The site on this target, a pentapeptide repeat-containing protein from Corynebacterium mastitidis, mixes acidic side chains with exposed leucine, methionine and tyrosine. A binder has to cover those nonpolar groups without leaving the neighbouring carboxylates stripped of water and unpaired. The binder here is an antibody Fv, and every structure and change in binding described is computed rather than measured.

Target: MPLNFCGKNVSILESYSGEDFSHQNLDMLSAYGLTIENVSFKGSSLRHAGFTLSTLINVDFTDADLRDAWLDDTELDGCIFTNADLRGAKLEMSNITPEQLRSARTDETTRLHC

Starting design: VH: QVQLQESGPGLVKPSETLSLTCTVSGGSVIGDYSYNGWIRQPPGKGLEWIGSIYYFGIIFYNPSLKSRVTISVDTSKNQFSLKMNSMTAADTAVYYCARGDKGALPEEVRRSRSVFNYWGQGTLVTVSS VL: QSALTQPPSVSGAPGQRVAISCTGSSAYIGTNNYVHWYQQLPRTAPKLLIYGNNQRPSGVPDRFSGSQSGTSASLVITGLQPEDEADYFCQSFGRRLKTAVFGTGTKVTVL

Modelled complex:
Amino acid sequence: MPLNFCGKNVSILESYSGEDFSHQNLDMLSAYGLTIENVSFKGSSLRHAGFTLSTLINVDFTDADLRDAWLDDTELDGCIFTNADLRGAKLEMSNITPEQLRSARTDETTRLHC
Amino acid sequence: QVQLQESGPGLVKPSETLSLTCTVSGGSVIGDYSYNGWIRQPPGKGLEWIGSIYYFGIIFYNPSLKSRVTISVDTSKNQFSLKMNSMTAADTAVYYCARGDKGALPEEVRRSRSVFNYWGQGTLVTVSS
Amino acid sequence: QSALTQPPSVSGAPGQRVAISCTGSSAYIGTNNYVHWYQQLPRTAPKLLIYGNNQRPSGVPDRFSGSQSGTSASLVITGLQPEDEADYFCQSFGRRLKTAVFGTGTKVTVL
Repeated sequence: MPLNFCGKNVSILESYSGEDFSHQNLDMLSAYGLTIENVSFKGSSLRHAGFTLSTLINVDFTDADLRDAWLDDTELDGCIFTNADLRGAKLEMSNITPEQLRSARTDETTRLHC
Repeated sequence: QVQLQESGPGLVKPSETLSLTCTVSGGSVIGDYSYNGWIRQPPGKGLEWIGSIYYFGIIFYNPSLKSRVTISVDTSKNQFSLKMNSMTAADTAVYYCARGDKGALPEEVRRSRSVFNYWGQGTLVTVSS
Repeated sequence: QSALTQPPSVSGAPGQRVAISCTGSSAYIGTNNYVHWYQQLPRTAPKLLIYGNNQRPSGVPDRFSGSQSGTSASLVITGLQPEDEADYFCQSFGRRLKTAVFGTGTKVTVL
């Protein structure tokens, strides 16, 4: 899938497993419609990042800044959101669990339903 | 009610490019959580998914066809299209356009992907000299 | 080889029950990989019959039912009627593979 994104692009073109993207500035990352497995974004900035239609398996978002990120229509199996910032994040049609949500920072701007 | 109609040539020469268009009526070609796809069926055979285009322009293709297939949308004409390069006799089939709208599904099954609620009538494409 | 395998044909007398299996791998049938079923009458487009393993669209009679267990799914037709003579296809989407696949198809014959 072509990624049409202004600025610095981090393209995840195929399945990733075991990669460590911790403590990076990945704001506006374009990762639509991908399968990402056993990847760390621990402590990373992911503001306005796009994950729409992605399958995320065992992805670690501990301490990540996900404000205003697009996580709509995602599978989030085994993903860790401990202390992640989900204010403004779009999570409609995702399978995020109550446990995942309770571990993260949310407010009234976090979109969980249509 | 949404309706789909395929259009395009019924005969394509070997090695040439197939170009098909699906016109959507009774709704917008792009809708929230909607997707439009192409499926083909060789005469007397089963159904083969070619690819689907989702909102935001995200496209998933059948891996066996991906190298020679392009799916696109023209919102000004309310249409989506299929181009398939390097046609051979094995590509002779009825080609269907189809559409799903997962936002209209019950909450319990809304994560279902690639449900096709709406189908065109199909158009036979023959690859022959 | 199709990723979703169905018997080539099944048959039954009017009023009888028939079942159609759809067997695949965990990539296509299992947790969060829903199975859908389509009916195709002769020389017509497929029509959605069952979605999300076991949900019936409006207008589909309750004699059609679907289920899923393990890496298999099943479509059951009870009270078989002559108009049920058609081809039936299962279909799923591999969420890791980003690929939709149709089953090999089953012809139902009403005796």

Numbering is sequential along each chain. Antibody residues are marked heavy or light, and all others belong to the target. At the outset, heavy CDR-H2 lies over Thr52 and Leu53, while basic side chains from CDR-H3 and light CDR-L3 meet Glu37, Asp73, Glu75 and Asp77. Each design is made from the running best and compared with it.

The interface after heavy Tyr55 to Thr and heavy Ile58 to Leu, both in CDR-H2, is predicted to be less stable. The tyrosine covers Thr52 and Leu53 and hydrogen bonds to Asp73, whereas the shorter threonine holds no lasting contact. The leucine trades Thr52 for Gly33, so the missing tyrosine is the likelier cause.

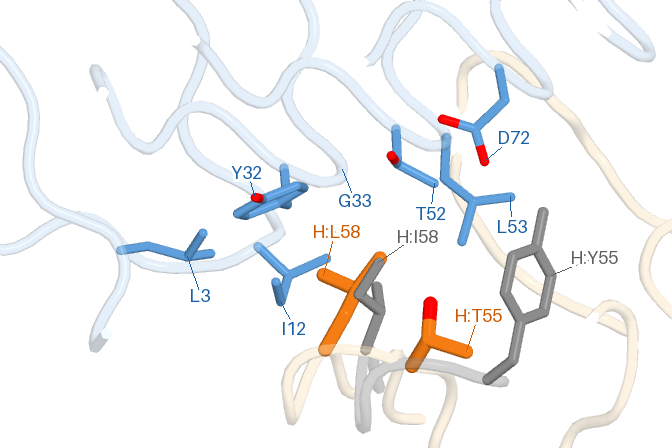
Heavy Tyr55 to Thr and heavy Ile58 to Leu near Tyr32, Thr52 and Leu53, with old side chains gray, new ones orange and target residues blue. The close-ups each come from a single predicted structure, whose polar contacts are dashed; the text goes by what most predictions agree on, which may be fewer bonds.

Heavy Ile59 to Thr with heavy Lys102 to Arg is a predicted gain for binding. Heavy position 59 stays off the target. In CDR-H3, the arginine keeps the lysine's salt bridge to Asp73 and also rests against Met93, perhaps because its broad guanidinium can serve both. The pair becomes the running best.

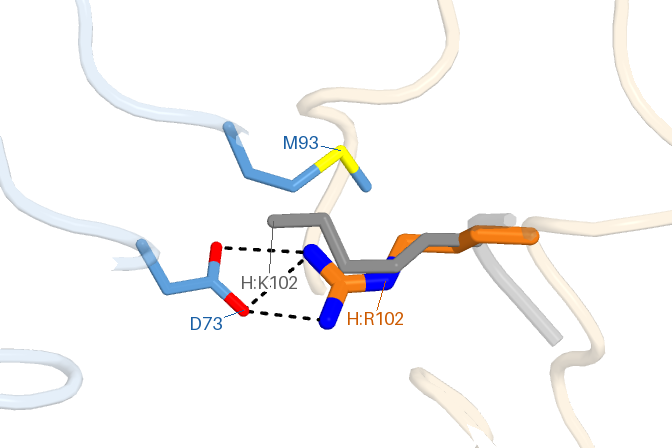
Heavy Lys102 to Arg beside Asp73 and Met93.

The variant with heavy Tyr54 to Leu, heavy Arg110 to Lys and light Arg95 to Gly, modelled with the target, seems no different as a binder. The leucine still meets Leu53, and the lysine Met93. The glycine keeps a backbone hydrogen bond to Thr55 but gives up the salt bridge to Glu75, as does heavy Arg111. A new hydrogen bond from light Asn32 to Asn95 may partly compensate. The running best stays.

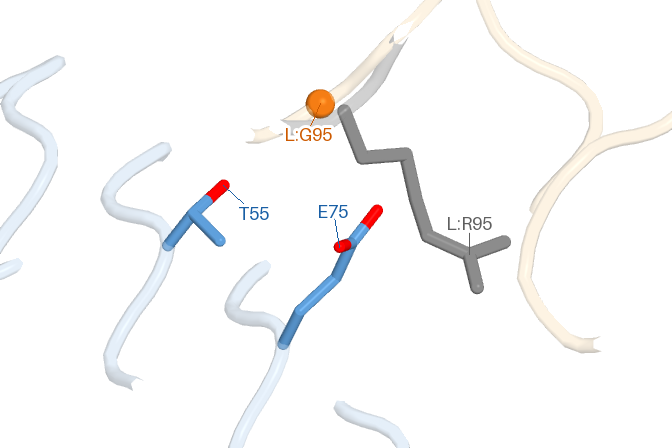
Light Arg95 to Gly beside Thr55 and Glu75.

After heavy Gly31 to Ser and heavy Arg102 to Pro, the modelled interface is much less stable. Heavy position 31, in CDR-H1, is off the target either way. Proline loses both Asp73 and Met93, and the antibody shifts on the site. Lost charge and a constrained loop backbone could both contribute.

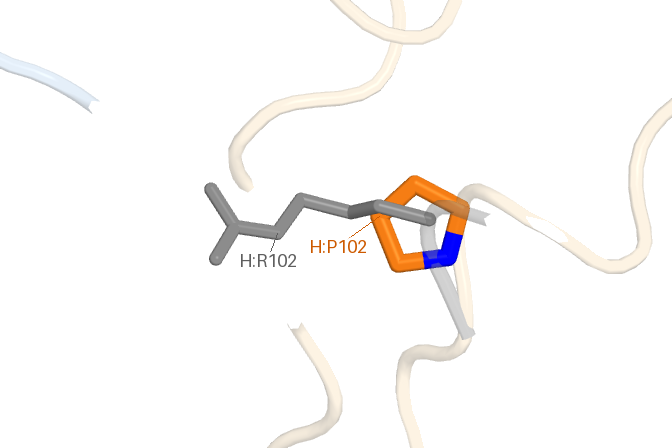
Heavy Arg102 to Pro, with the old binder laid onto the new pose and no target residue close enough to draw.

Heavy Tyr33 to Leu with heavy Ile58 to Phe is a computed loss for binding. In CDR-H1, the leucine retains Met93 but lacks the ring's reach to Cys114. The phenylalanine keeps Tyr32 while leaving Thr52 and Leu53. Both replacements thin the nonpolar contact, so either may be responsible.

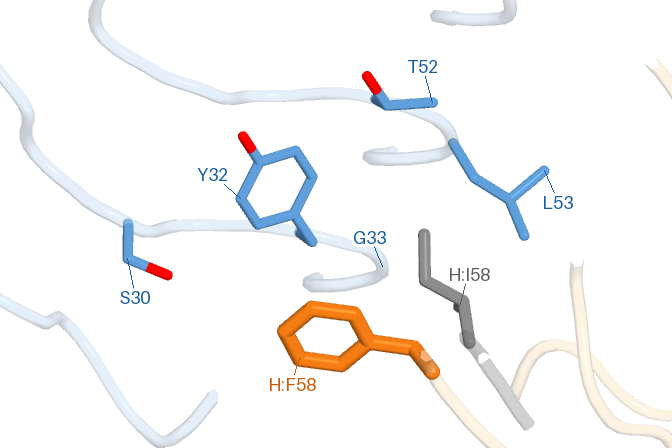
Heavy Ile58 to Phe among Tyr32, Thr52 and Leu53.

Modelled in the complex, the variant with heavy Tyr33 to Phe and heavy Arg102 to Leu seems a far weaker binder. The phenylalanine preserves the contacts with Met93 and Cys114 and adds Glu92. The leucine still touches Met93 but cannot pair with Asp73. As with proline, this points to a need for positive charge at heavy position 102.

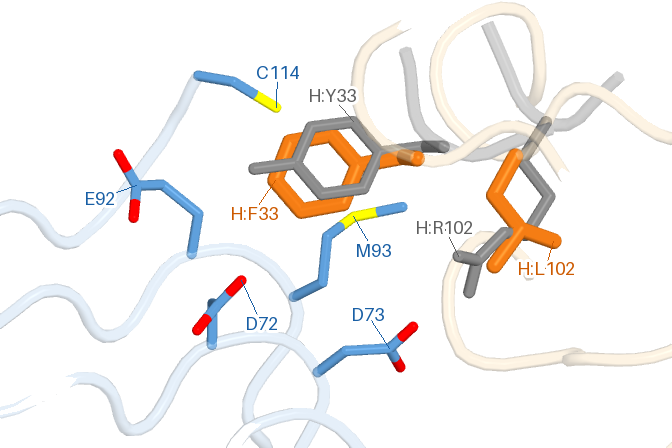
Heavy Tyr33 to Phe and heavy Arg102 to Leu near Asp73, Glu92, Met93 and Cys114.

The interface after heavy Tyr55 to Asp, heavy Phe60 to Glu and light Arg95 to His is expected to be less stable. The aspartate loses Thr52 and the hydrogen bond to Asp73, and the glutamate leaves Gly33 and only grazes Leu53. The histidine holds Glu75 by a hydrogen bond in place of a salt bridge. Together they make the antibody more negative, which probably suits this acidic surface poorly.

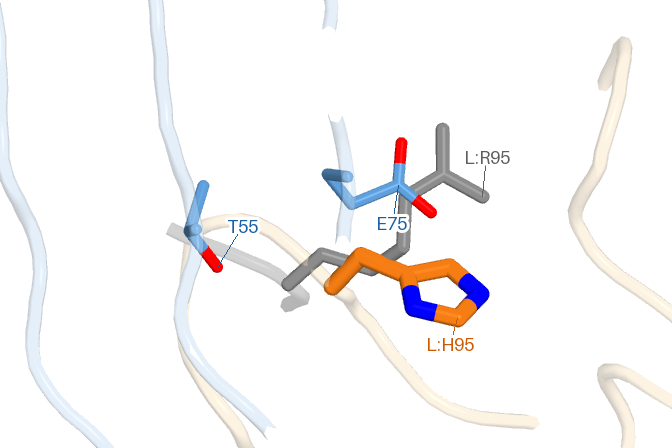
Light Arg95 to His beside Thr55 and Glu75.

Heavy Phe60 to Leu with heavy Arg110 to Gln is a predicted loss for binding. The phenylalanine, in CDR-H2, lies against Gly33, where the absence of a side chain lets a ring approach closely; leucine makes no stable contact. The glutamine keeps Met93, though its lost charge may also matter.

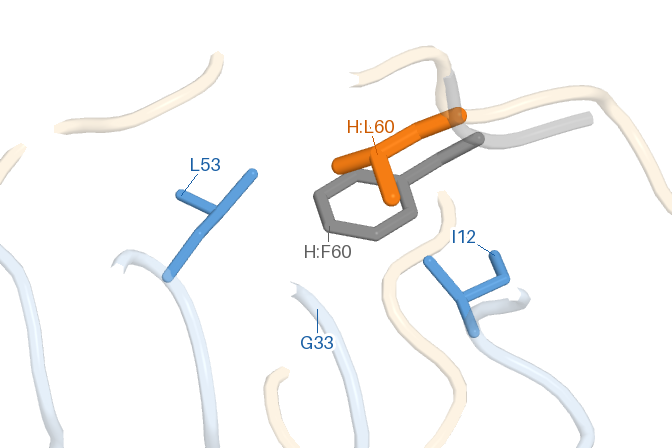
Heavy Phe60 to Leu near Gly33 and Leu53.

The variant with heavy Tyr54 to Lys, heavy Phe56 to Ile and heavy Arg113 to Val, as modelled, seems a weaker binder. The lysine leaves Leu53 for Thr52 and a salt bridge to Asp72, while the isoleucine loses the ring's contacts with Thr52 and Trp70. The valine keeps Leu53 but cannot hydrogen bond to the Asp73 backbone. The antibody also moves, which obscures each replacement's share.

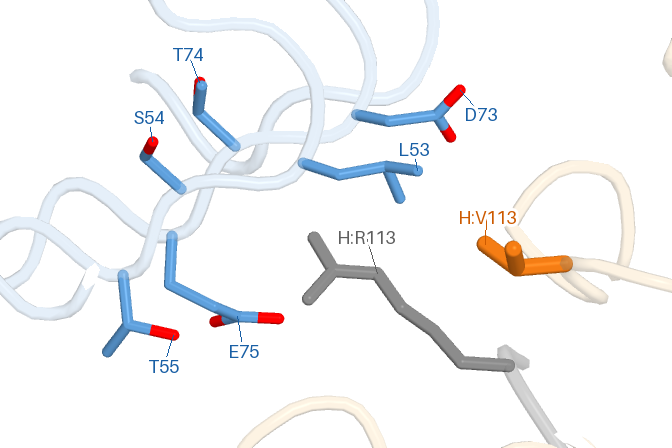
Heavy Arg113 to Val near Leu53, Asp73 and Glu75.

After light Lys98 to Asn and light Thr99 to Val, both in CDR-L3, the computed interface is about as stable as before. The lysine hydrogen bonds to Thr55 and the Leu53 backbone, whereas the asparagine only brushes the surface. Light position 99 makes no contact. A new bond from heavy Arg113 to the Ser54 backbone may offset the loss. Neither replacement is kept.

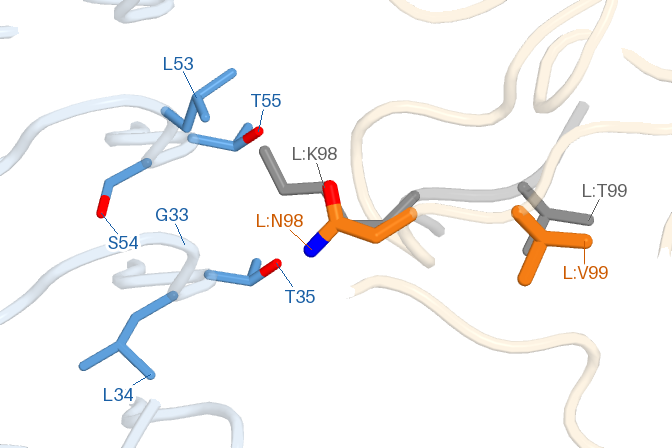
Light Lys98 to Asn and light Thr99 to Val near Gly33, Leu53 and Thr55.

The combination of heavy Tyr33 to Trp, heavy Phe60 to His and heavy Arg111 to His is a modelled loss for binding. The tryptophan retains Met93 and Cys114 and adds Glu92, but heavy His60 scarcely reaches Gly33. Heavy His111, shorter than arginine and mostly neutral, stays by Asn95 without the salt bridge to Glu75. The two histidines look the likelier causes.

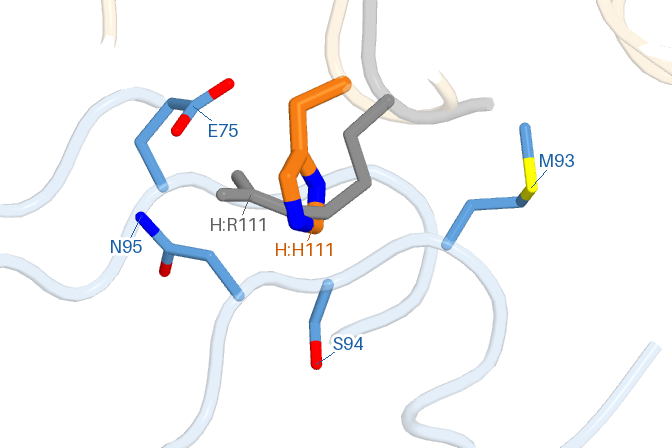
Heavy Arg111 to His near Glu75, Met93, Ser94 and Asn95.

The variant with heavy Ser114 to Gly and light Leu97 to Ile, modelled on the target, seems a stronger binder. Neither position touches the target before or after, so the effect is presumably indirect. Nearby, heavy Arg111 gains a hydrogen bond to the Met93 backbone, and heavy Arg113 moves from Leu53 to Glu75, suggesting that CDR-H3 settles differently. This becomes the running best.

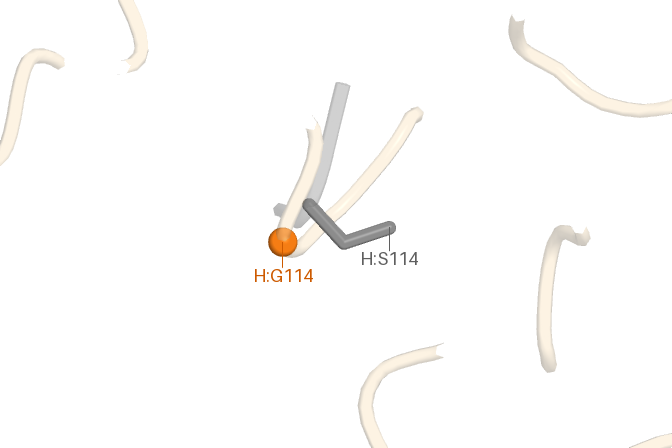
Heavy Ser114 to Gly, with no target residue close enough to draw.

The interface after heavy Arg111 to Tyr and light Arg96 to Gly is predicted to be far less stable. The tyrosine gives up Glu75, Met93 and Asn95. The glycine keeps its backbone hydrogen bond to Thr35 but loses Ile57 and the salt bridge to Glu37. Removing charge pairs from two separate parts of the site plausibly explains the size of the drop.

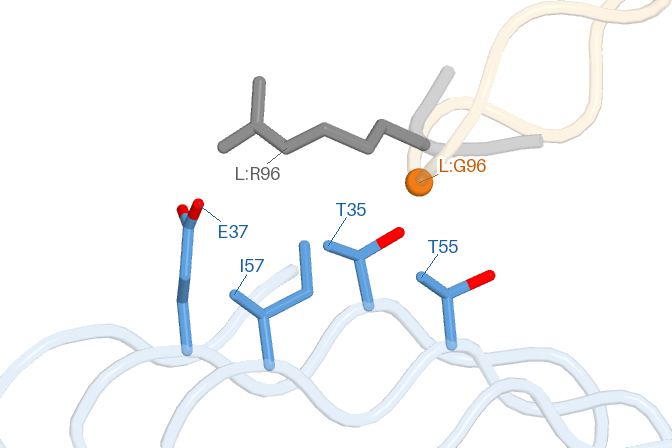
Light Arg96 to Gly near Thr35, Glu37 and Ile57.

The combination of heavy Tyr54 to Leu, heavy Arg110 to Leu and heavy Arg113 to Asn is a large computed loss for binding. Heavy Leu54 again keeps Leu53, while heavy Leu110 slides from Met93 to Asn95. Heavy Arg113 bridges both Asp73 and Glu75, but asparagine merely skims Asp73, and the antibody shifts. Since heavy Leu54 appears earlier in a neutral design, suspicion falls on the lost arginines.

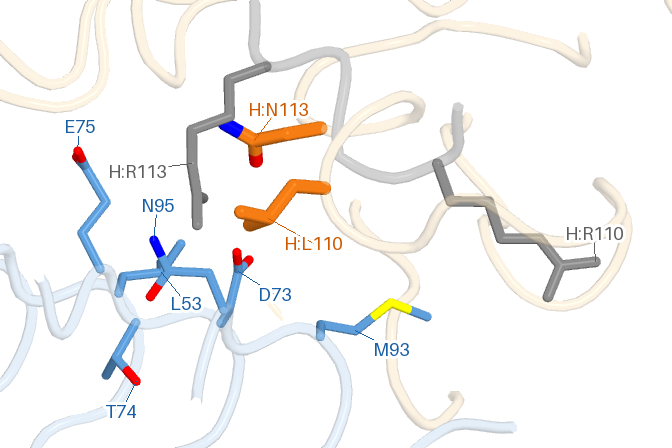
Heavy Arg110 to Leu and heavy Arg113 to Asn near Asp73, Glu75, Met93 and Asn95.

The variant with heavy Phe56 to Thr, heavy Gly103 to Arg and light Asn32 to Gly, modelled in the complex, seems a stronger binder. By now the phenylalanine has no lasting contact, and the smaller threonine fits against Leu53. The arginine only just reaches Cys114, though its charge may suit the acidic site. The glycine, in CDR-L1, gives up a hydrogen bond to Asp77. All three pass into the running best, their separate effects unknown.

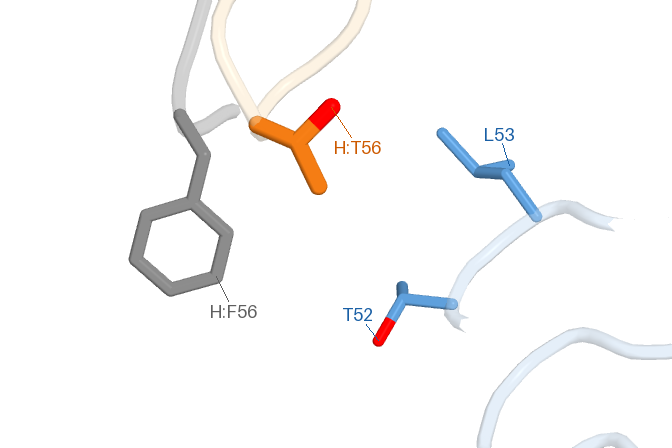
Heavy Phe56 to Thr beside Thr52 and Leu53.

After heavy Tyr33 to Asn, heavy Arg111 to Gln and light Lys98 to Ala, the modelled interface is much less stable. The asparagine keeps Met93 but loses Asp73 and Cys114. The glutamine loses the salt bridge to Glu75 and the packing along Met93, Ser94 and Asn95, and the alanine forfeits both of the lysine's hydrogen bonds. With three holds weakened at once, the antibody moves on the site.

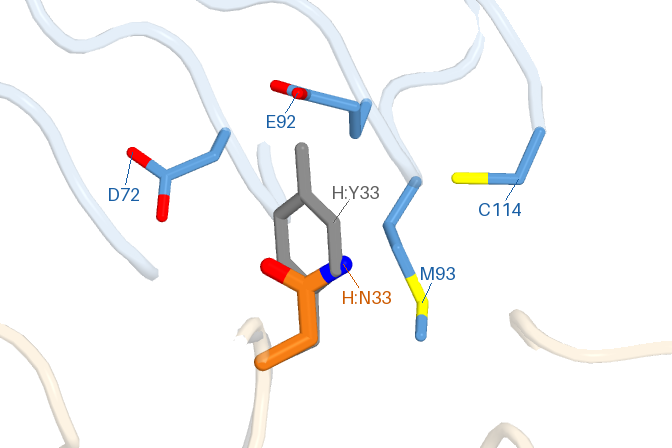
Heavy Tyr33 to Asn near Glu92, Met93 and Cys114, with the old binder laid onto the new pose.

Heavy Thr56 to Phe with light Lys98 to Asn is a large predicted loss for binding. The restored ring meets Thr52 instead of Leu53, and heavy Tyr55 also loses Leu53. The asparagine trades the lysine's two hydrogen bonds for one to the Gly33 backbone. Its earlier appearance in a neutral design hints that the ring is the problem, but the surrounding sequence has changed since then.

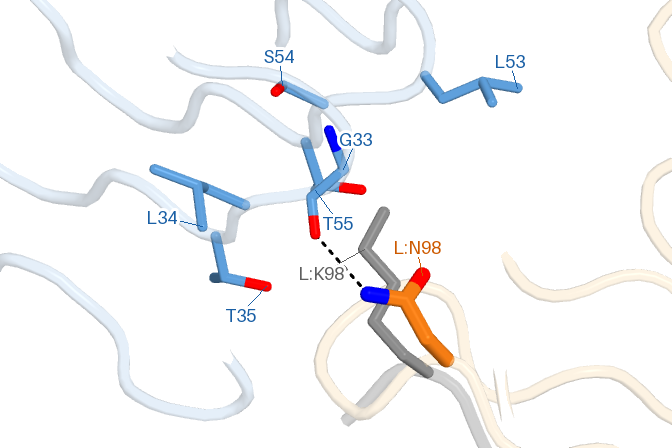
Light Lys98 to Asn near Gly33, Leu53 and Thr55.

The best design overall carries heavy Phe56 to Thr, Ile59 to Thr, Lys102 to Arg, Gly103 to Arg and Ser114 to Gly, with light Asn32 to Gly and Leu97 to Ile. It is predicted to bind far better than the start, with a confidently modelled interface.

Final design: VH: QVQLQESGPGLVKPSETLSLTCTVSGGSVIGDYSYNGWIRQPPGKGLEWIGSIYYTGITFYNPSLKSRVTISVDTSKNQFSLKMNSMTAADTAVYYCARGDRRALPEEVRRSRGVFNYWGQGTLVTVSS VL: QSALTQPPSVSGAPGQRVAISCTGSSAYIGTGNYVHWYQQLPRTAPKLLIYGNNQRPSGVPDRFSGSQSGTSASLVITGLQPEDEADYFCQSFGRRIKTAVFGTGTKVTVL

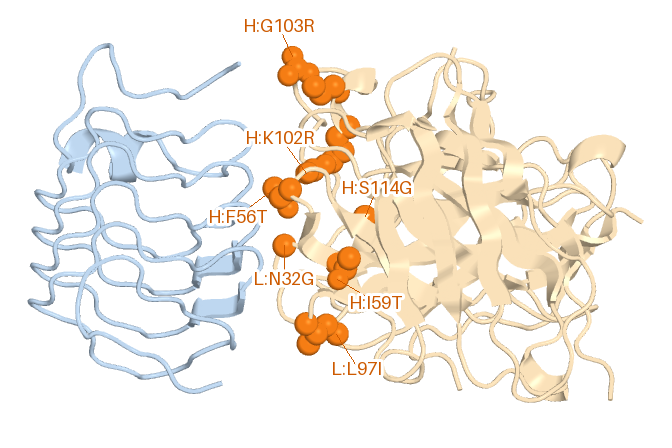
The final complex, with the target pale blue, the binder pale orange and side chains that differ from the start as orange spheres.

The predictions favor long, positive side chains facing this target's acids: arginine at heavy 102 for Asp73, heavy 111 for Glu75, heavy 113 for both, and light 96 for Glu37. Around them, they favor tyrosine at heavy 33 over Met93 and Cys114, tyrosine at heavy 55 between Leu53 and Asp73, and phenylalanine at heavy 60 against Gly33. Compact threonine at heavy 56 and isoleucine at heavy 58 complete the cover on Leu53.

Heavy 54 and light 95 appear more tolerant, heavy 110 accepts lysine in one design, and light Lys98 is safer kept. Replacements just off the interface in CDR-H3 and CDR-L3 may also help. Because every design combines replacements, these assignments remain inferences. The predictions weigh against neutralizing the CDR-H3 arginines, putting acids into CDR-H2, and shrinking the rings at heavy 33, 55 and 60.